Biochemist: The target is an EscF/YscF/HrpA family type III secretion system needle major subunit from Acanthopleuribacteraceae: MPLNFTNVNDNLTSVVNTVEDAMLADLNNFDPQTASSADLISMQVGLQKWTLATNLQTNALKTLGDGLKNTVSNVR

The starting nanobody, numbered sequentially, is: EVQLVESGGGLVQPGGSLRLSCAASGSISGPNVMAWYRQAPGKGRELVAGITRSGRTRYADSVKGRFTISRDNAKNTLYLQMNSLRPEDTAVYYCAFFNYDGGSNTFLPYWGQGTLVTVSS

A model of the two together, with the target as the first chain:
């Protein structure tokens, strides 16, 4: 049995599906013509609630997001 | 970084059918969801249907059983098959692409320009 790529790919697929399912559930809360800070906060809170419930604070989520980290976090 | 091109809108009689397409181009990585929204004259924009990469779907109650959302992941193309069309379905239909942004821990929206669907006798 090939040693590691299937396990890594399966874990990444599960994280991606979980995040996508959370967004799918929130689709009614987003409209750019009526979007407000409250609407954006609601989407972010929904993802954080899901992340807390499923422990999605994994290296996989950090890896998916790391490409933009340096351009966004230029504070201090 | 994602561009969306919609097609398939037009004029159709009640009871008719239309199929909308939306081609997404650009660099796509990570979690994403595609969706159709619509906006009728004088009303707010509303969700019609959404779909994940694995094919999980959500439909507005008003279109369930009549509309079918699908996507071709190899072509990054979103489809909406609209059957049994009613005058109430008249709207501008917008393709939406929601890409996960780990930097802000939220989904970044990308929108098409919209395609008009008119259902009238």
């Amino acid at each position: 049995m090939p040693l590691n790529f299937t396990n890594v790919n399966d874990n990444l697929t599960s994280v991606v599906n979980t995040v996508e399912d959370a967004m799918l559930a929130d689709l009614n809360n987003f409209d750019p013509q009526t979007a407000s800070s409250a609407d954006l906060i609601s989407m972010q809170v929904g993802l954080q609630k899901w992340t807390l419930a499923t422990n999605l604070q994994t290296n996989a989520l950090k890896t998916l997001g790391d490409g933009l980290k340096n351009t966004v976090s230029n504070v201090r | 970084e994602v561009q969306l091109v919609e097609s398939g809108g037009g004029l159709v009689q009640p009871g008719g059918s239309l199929r909308l397409s939306c081609a997404a181009s650009g660099s796509i990585s990570g979690p994403n969801v595609m969706a159709w929204y619509r906006q009728a004259p004088g009303k707010g924009r509303e969700l019609v249907a959404g779909i994940t990469r694995s094919g999980r779907t959500r439909y507005a109650d008003s279109v369930k059983g009549r509309f079918t959302i699908s996507r071709d992941n190899a072509k990054n193309t979103l489809y909406l098959q609209m059957n049994s069309l009613r005058p109430e379905d008249t709207a501008v239909y917008y393709c939406a692409f929601f890409n996960y942004d780990g930097g802000s821990n939220t989904f970044l929206p990308y929108w098409g320009q919209g395609t008009l669907v008119t259902v009238s006798s």

Structural biologist: All structures and binding effects here are inferred by computation, not observed.

Biochemist: What does Pro31Asn + Gly102Arg do to the nanobody?

Structural biologist: It is predicted to be harmful. Pro31 in CDR1 rests against target Val19 and Glu20, while Gly102 in CDR3 has no lasting contact. The candidate cannot be placed reliably, so the cause is unclear.

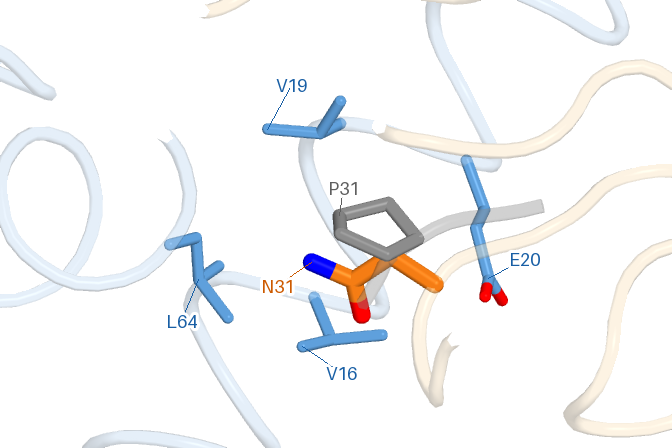
Pro31Asn near target Val19 and Glu20, with the old side chain gray, the new one orange and target residues blue. Each close-up shows one of several predicted models, with close polar atoms joined by dashes; the text goes by what most predictions agree on, which may be fewer bonds.

Biochemist: And Ser104Pro + Asn105His, in CDR3?

Structural biologist: Computed binding goes down. Both original residues only graze the target around Gln44. Proline might constrain the loop, but the new pose is too uncertain to tell.

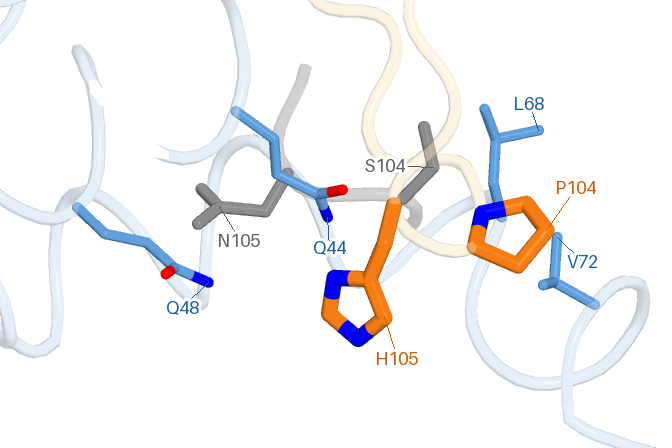
Ser104Pro + Asn105His near target Gln44 and Gln48.

Biochemist: What about Gly50Ser + Tyr100Glu?

Structural biologist: The modelled interface deteriorates, with no dependable pose. Gly50 in CDR2 skims target Leu24 and Leu27, and Tyr100 lies against target Val19 and Leu47. A charge may suit those greasy neighbors poorly.

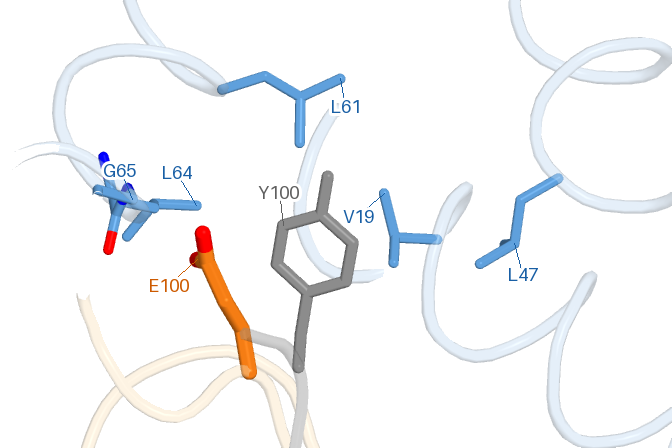
Tyr100Glu near target Val19 and Leu47.

Biochemist: Pro31Trp + Thr52Asn?

Structural biologist: That is predicted to diminish binding. Pro31 becomes much bulkier, and Thr52, which touches target Glu20 and Leu24, loses its methyl group. Either could matter, as the new placement is unresolved.

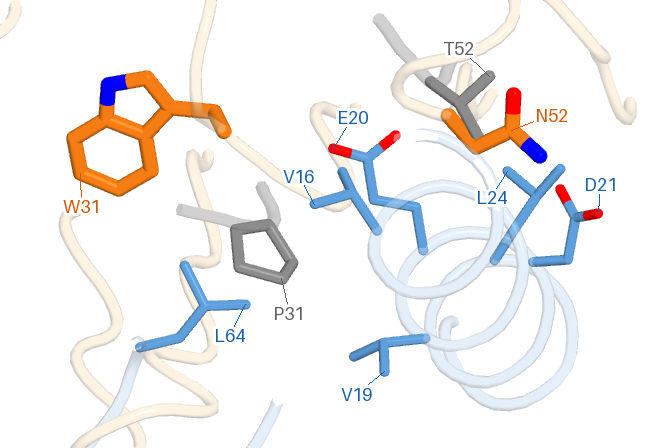
Pro31Trp + Thr52Asn near target Val19, Glu20 and Leu24.

Biochemist: How does Arg53Ser + Asn99Arg fare?

Structural biologist: It is predicted to be harmless, but no gain, so it is not kept. Serine cannot make the salt bridge from Arg53 to target Glu20, and Asn99 has no steady partner. An uncertain pose leaves any compensation unexplained.

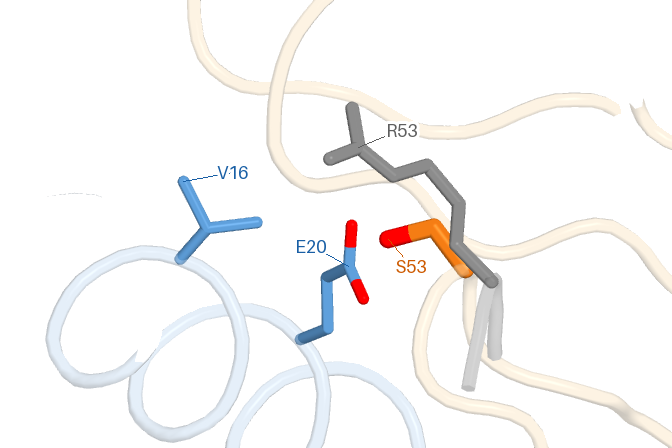
Arg53Ser near target Val16 and Glu20.

Biochemist: And Arg56Gly + Phe98Leu?

Structural biologist: Computed binding falls. The changes remove a salt bridge to target Asp21 and a ring lying against target Leu27 and Phe30. Both are plausible costs, though no trustworthy pose emerges.

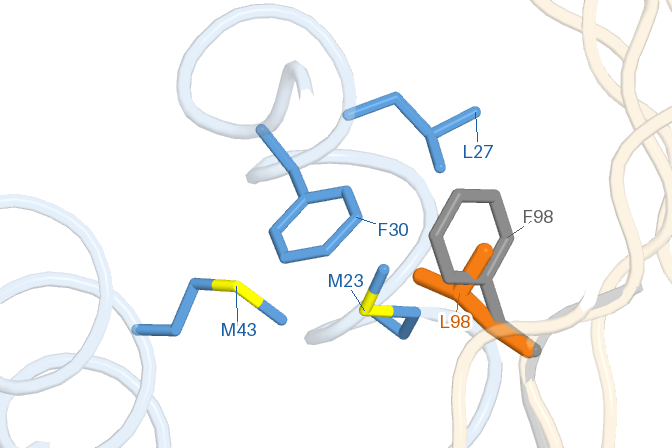
Phe98Leu near target Leu27 and Phe30.

Biochemist: What about Arg53Ser + Pro109Gln?

Structural biologist: The modelled interface improves greatly, and this becomes the baseline. Ser53 gives up the bonds to target Glu20 and just brushes Trp50, while Gln109 retains proline's contact with target Phe30. The nanobody shifts: its Pro31 leaves target Val19 for Thr51 and Thr54, and its Val33 leaves Glu20 for Trp50. Arg53Ser brings no gain alongside Asn99Arg, so Gln109 or the combination may enable this fit.

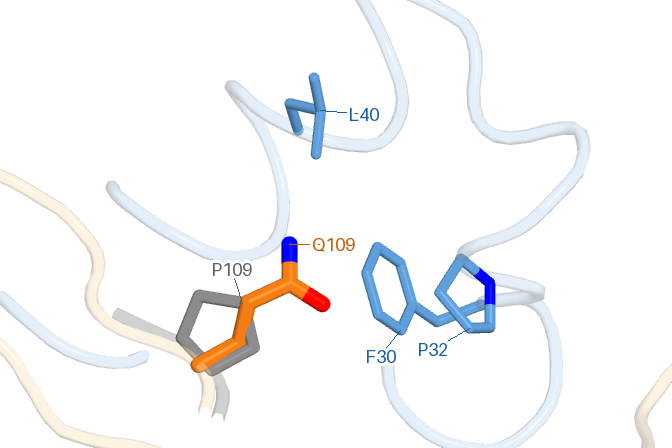
Pro109Gln near target Phe30, with the old binder laid onto the new pose.

Biochemist: From there, Val33Phe + Thr52Met?

Structural biologist: That is predicted to be very harmful. Val33 sits against target Met23 and Trp50, while Thr52 hydrogen-bonds to target Glu20 and touches Leu24 and Trp50. Larger side chains may crowd this patch, and methionine lacks the hydroxyl, but the pose is unreliable.

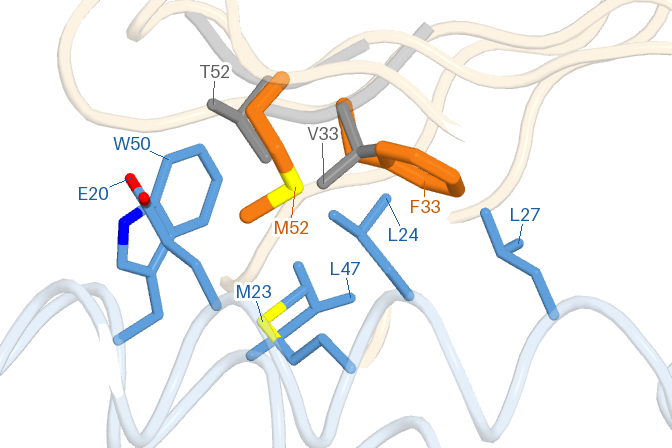
Val33Phe + Thr52Met near target Glu20, Met23, Leu24 and Trp50.

Biochemist: Ser54Lys + Asn99Arg?

Structural biologist: This is predicted to boost binding and becomes the baseline. Ser54 in CDR2 only hydrogen-bonds to target Glu20, whereas lysine stretches along target Val16, Glu20, Trp50 and Thr54 and hydrogen-bonds to Gln57. Binder Arg56 also gains contact with target Asp21 and Leu24. Position 99 skims target Leu47 either way, so lysine's reach is the likelier cause.

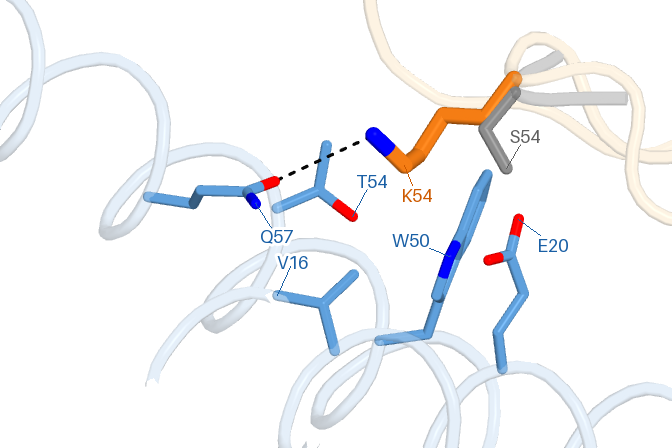
Ser54Lys among target Val16, Glu20, Trp50, Thr54 and Gln57.

Biochemist: What happens with Ala35Gly + Tyr100Gln?

Structural biologist: Computed binding goes down. Glycine loses alanine's faint contact with target Leu27. Gln100 keeps tyrosine's contacts with target Leu47 and Gln48 but drops Gln44. Binder Phe98 also leaves target Met43 and Leu47, so reduced hydrophobic cover may be the cost.

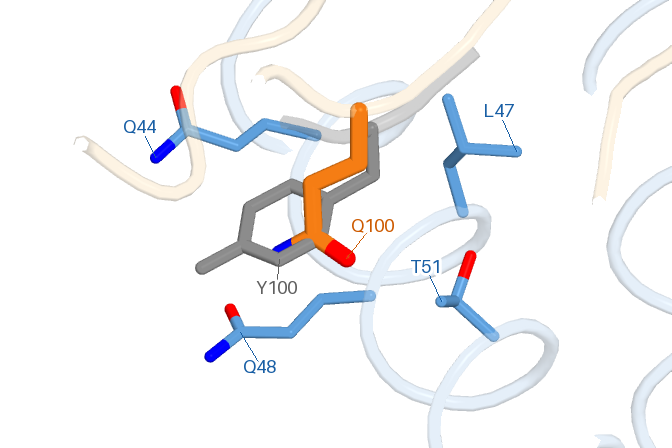
Tyr100Gln near target Gln44, Leu47 and Gln48.

Biochemist: And Asn32Arg + Phe98Ile?

Structural biologist: The modelled interface deteriorates sharply. Position 32 trades a glancing contact with target Trp50 for a backbone hydrogen bond to Glu20. Ile98 keeps target Phe30 and gains Met23, but loses Leu27, Met43 and Leu47, perhaps because it lacks the ring's breadth. Binder Pro31 slips off target Thr51 and Thr54, and framework Gln39 loses its hydrogen bond to target Gln33.

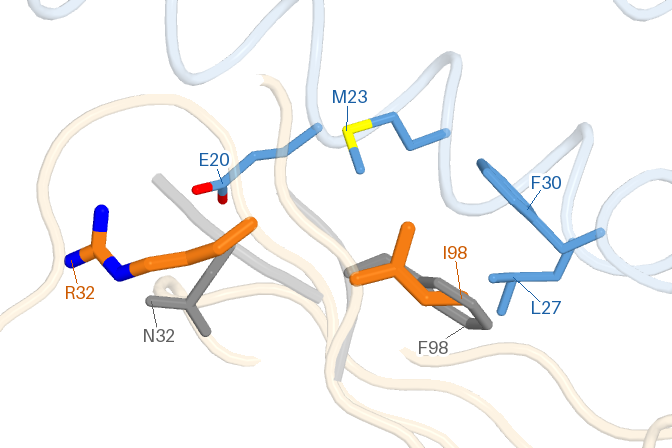
Asn32Arg + Phe98Ile near target Glu20, Met23, Leu27 and Phe30.

Biochemist: Pro31Asp + Arg56Phe?

Structural biologist: It is predicted to diminish binding greatly. Asp31 retains only target Trp50, losing both threonines. Phe56 touches only Glu20, whereas arginine also reaches target Asn17 and Leu24 and forms a salt bridge with Asp21. Binder Arg58 takes over that bridge, but Lys54 loses several contacts. Removing a positive charge and adding a negative one probably suits this acidic region badly.

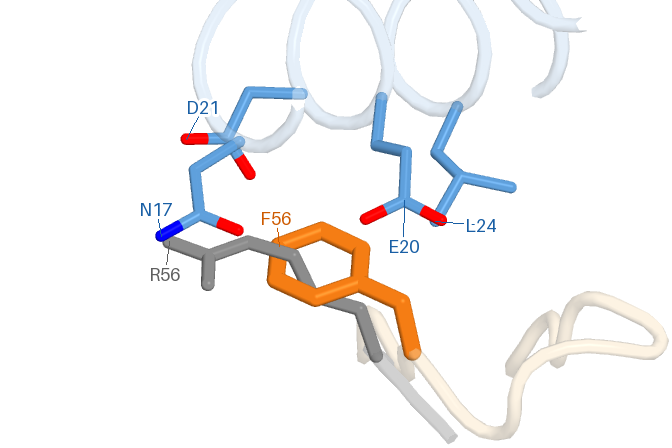
Arg56Phe near target Asn17, Glu20, Asp21 and Leu24.

Biochemist: How about Asn105Lys + Gln109Ala?

Structural biologist: That is predicted to be harmful. Position 105 loses its backbone hydrogen bond to target Gln44, and alanine appears too short to reach target Phe30. Binder Phe98 and Tyr100 lose target Leu47 and Gln44 respectively, suggesting a looser CDR3.

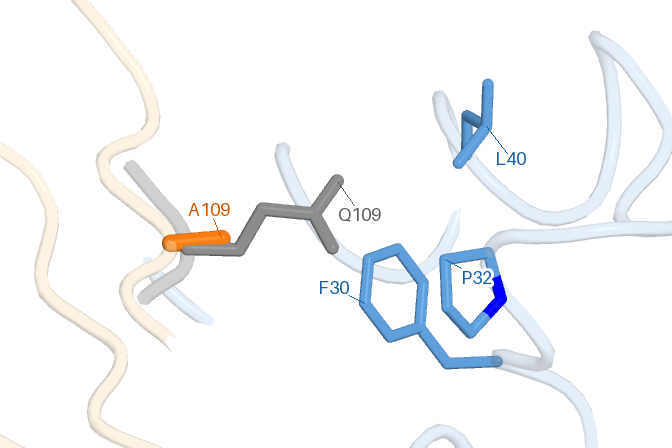
Gln109Ala near target Phe30.

Biochemist: And Arg58Asn + Asn105Gly?

Structural biologist: Computed binding holds about level, and the baseline stays. Asn58 loses arginine's contact with target Ala25 but still touches Leu24 and hydrogen-bonds to its backbone. Gly105 only grazes target Gln44, and binder Lys54 lets go of target Gln57, so neither of those hydrogen bonds looks essential.

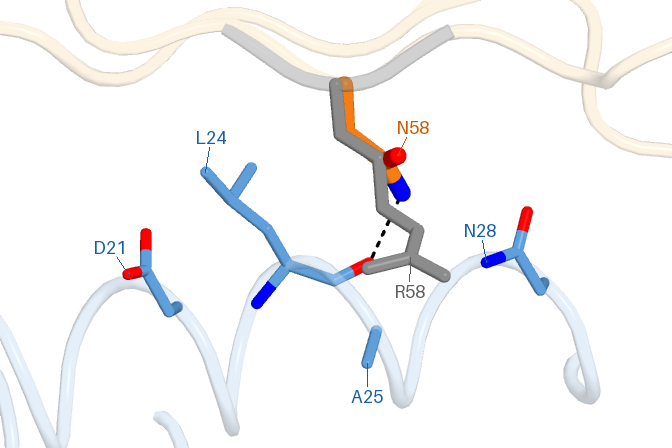
Arg58Asn near target Leu24 and Ala25.

Biochemist: Tyr100Lys + Thr106Ala?

Structural biologist: It is predicted to be harmless, with no gain to keep. Lys100 holds target Gln48 and swaps Gln44 and Leu47 for Thr51, while position 106 still skims Gln44. New contacts, including binder Asn105 with target Gln48, may offset losses such as binder Phe98 leaving target Leu47.

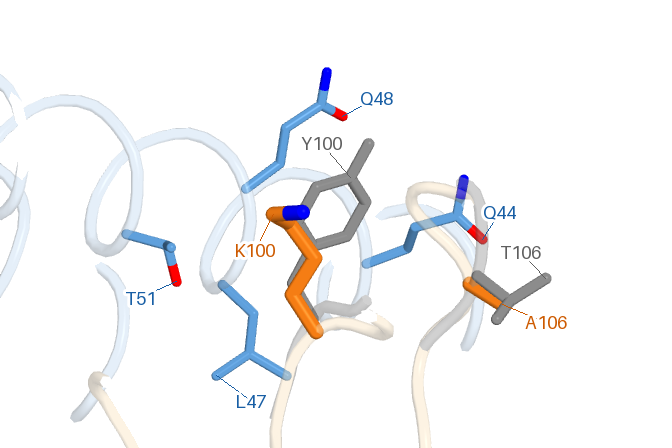
Tyr100Lys + Thr106Ala near target Gln44, Leu47, Gln48 and Thr51.

Biochemist: What about Pro31Trp + Phe98Glu?

Structural biologist: Computed binding drops steeply. Tryptophan may be too bulky for proline's seat on target Trp50, Thr51 and Thr54, and glutamate would put a charge among target Leu27, Phe30, Met43 and Leu47. With no credible pose, both explanations are tentative.

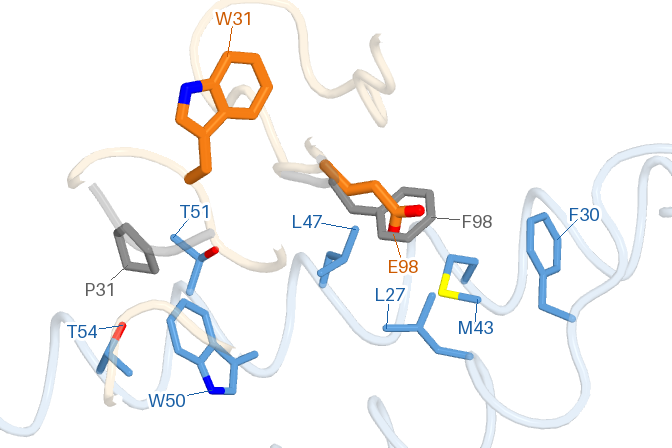
Pro31Trp + Phe98Glu near target Leu27, Phe30, Met43, Leu47 and Trp50.

Biochemist: And Ile51Gln + Arg99Gln?

Structural biologist: The modelled interface neither improves nor deteriorates, so the baseline stands. Position 51 loses a marginal contact with target Leu24, and position 99 still brushes target Leu47. Arg99 seems dispensable, which supports Lys54 as the source of their joint gain.

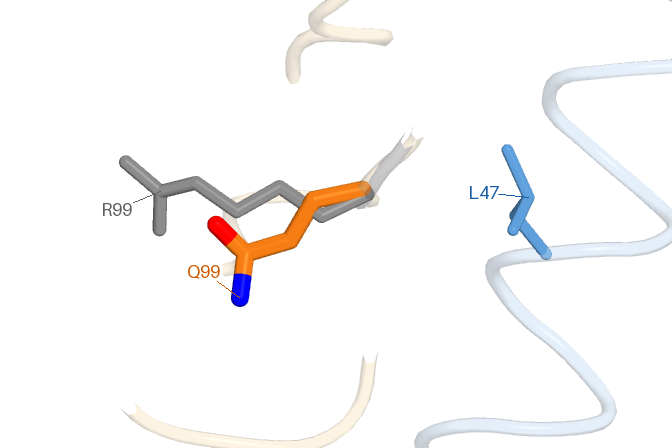
Arg99Gln near target Leu47.

Biochemist: Which design comes out best overall?

Structural biologist: The one carrying Arg53Ser + Ser54Lys + Asn99Arg + Pro109Gln. It is predicted to bind far better than the start, with a confidently modelled interface: EVQLVESGGGLVQPGGSLRLSCAASGSISGPNVMAWYRQAPGKGRELVAGITSKGRTRYADSVKGRFTISRDNAKNTLYLQMNSLRPEDTAVYYCAFFRYDGGSNTFLQYWGQGTLVTVSS

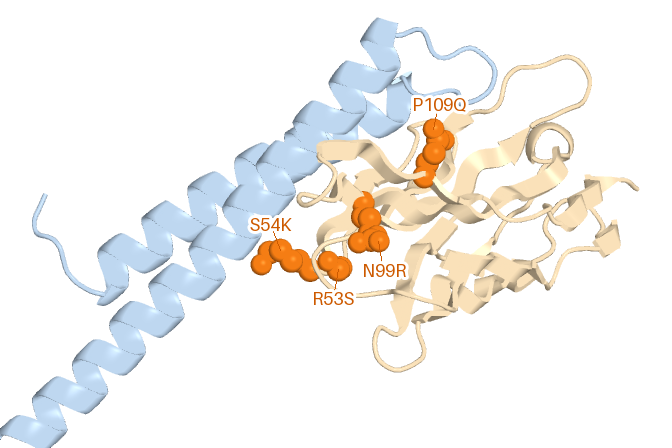
The final complex, with the target pale blue, the binder pale orange and the changed side chains as orange spheres.

Biochemist: So what does this target want from a binder?

Structural biologist: The predictions favor aromatic cover for its hydrophobic surface around Leu27, Phe30, Met43 and Leu47, supplied by binder Phe98 and Phe107, with Gln109 reaching Phe30. Around target Trp50, they favor compact residues: binder Pro31, Val33 and Thr52. Near target Glu20 and Asp21, long positive side chains suit binder positions 54 and 56, while serine serves at 53. Framework Tyr37 and Gln39 add hydrogen bonds, and binder positions 51, 58, 99 and 106 appear more tolerant.

The predictions argue against bulk at binder positions 31, 33 and 52, acids at 31 or 98, and losing the Phe98 ring or the Arg56 charge. Every candidate pairs two changes, so these individual preferences remain inferences.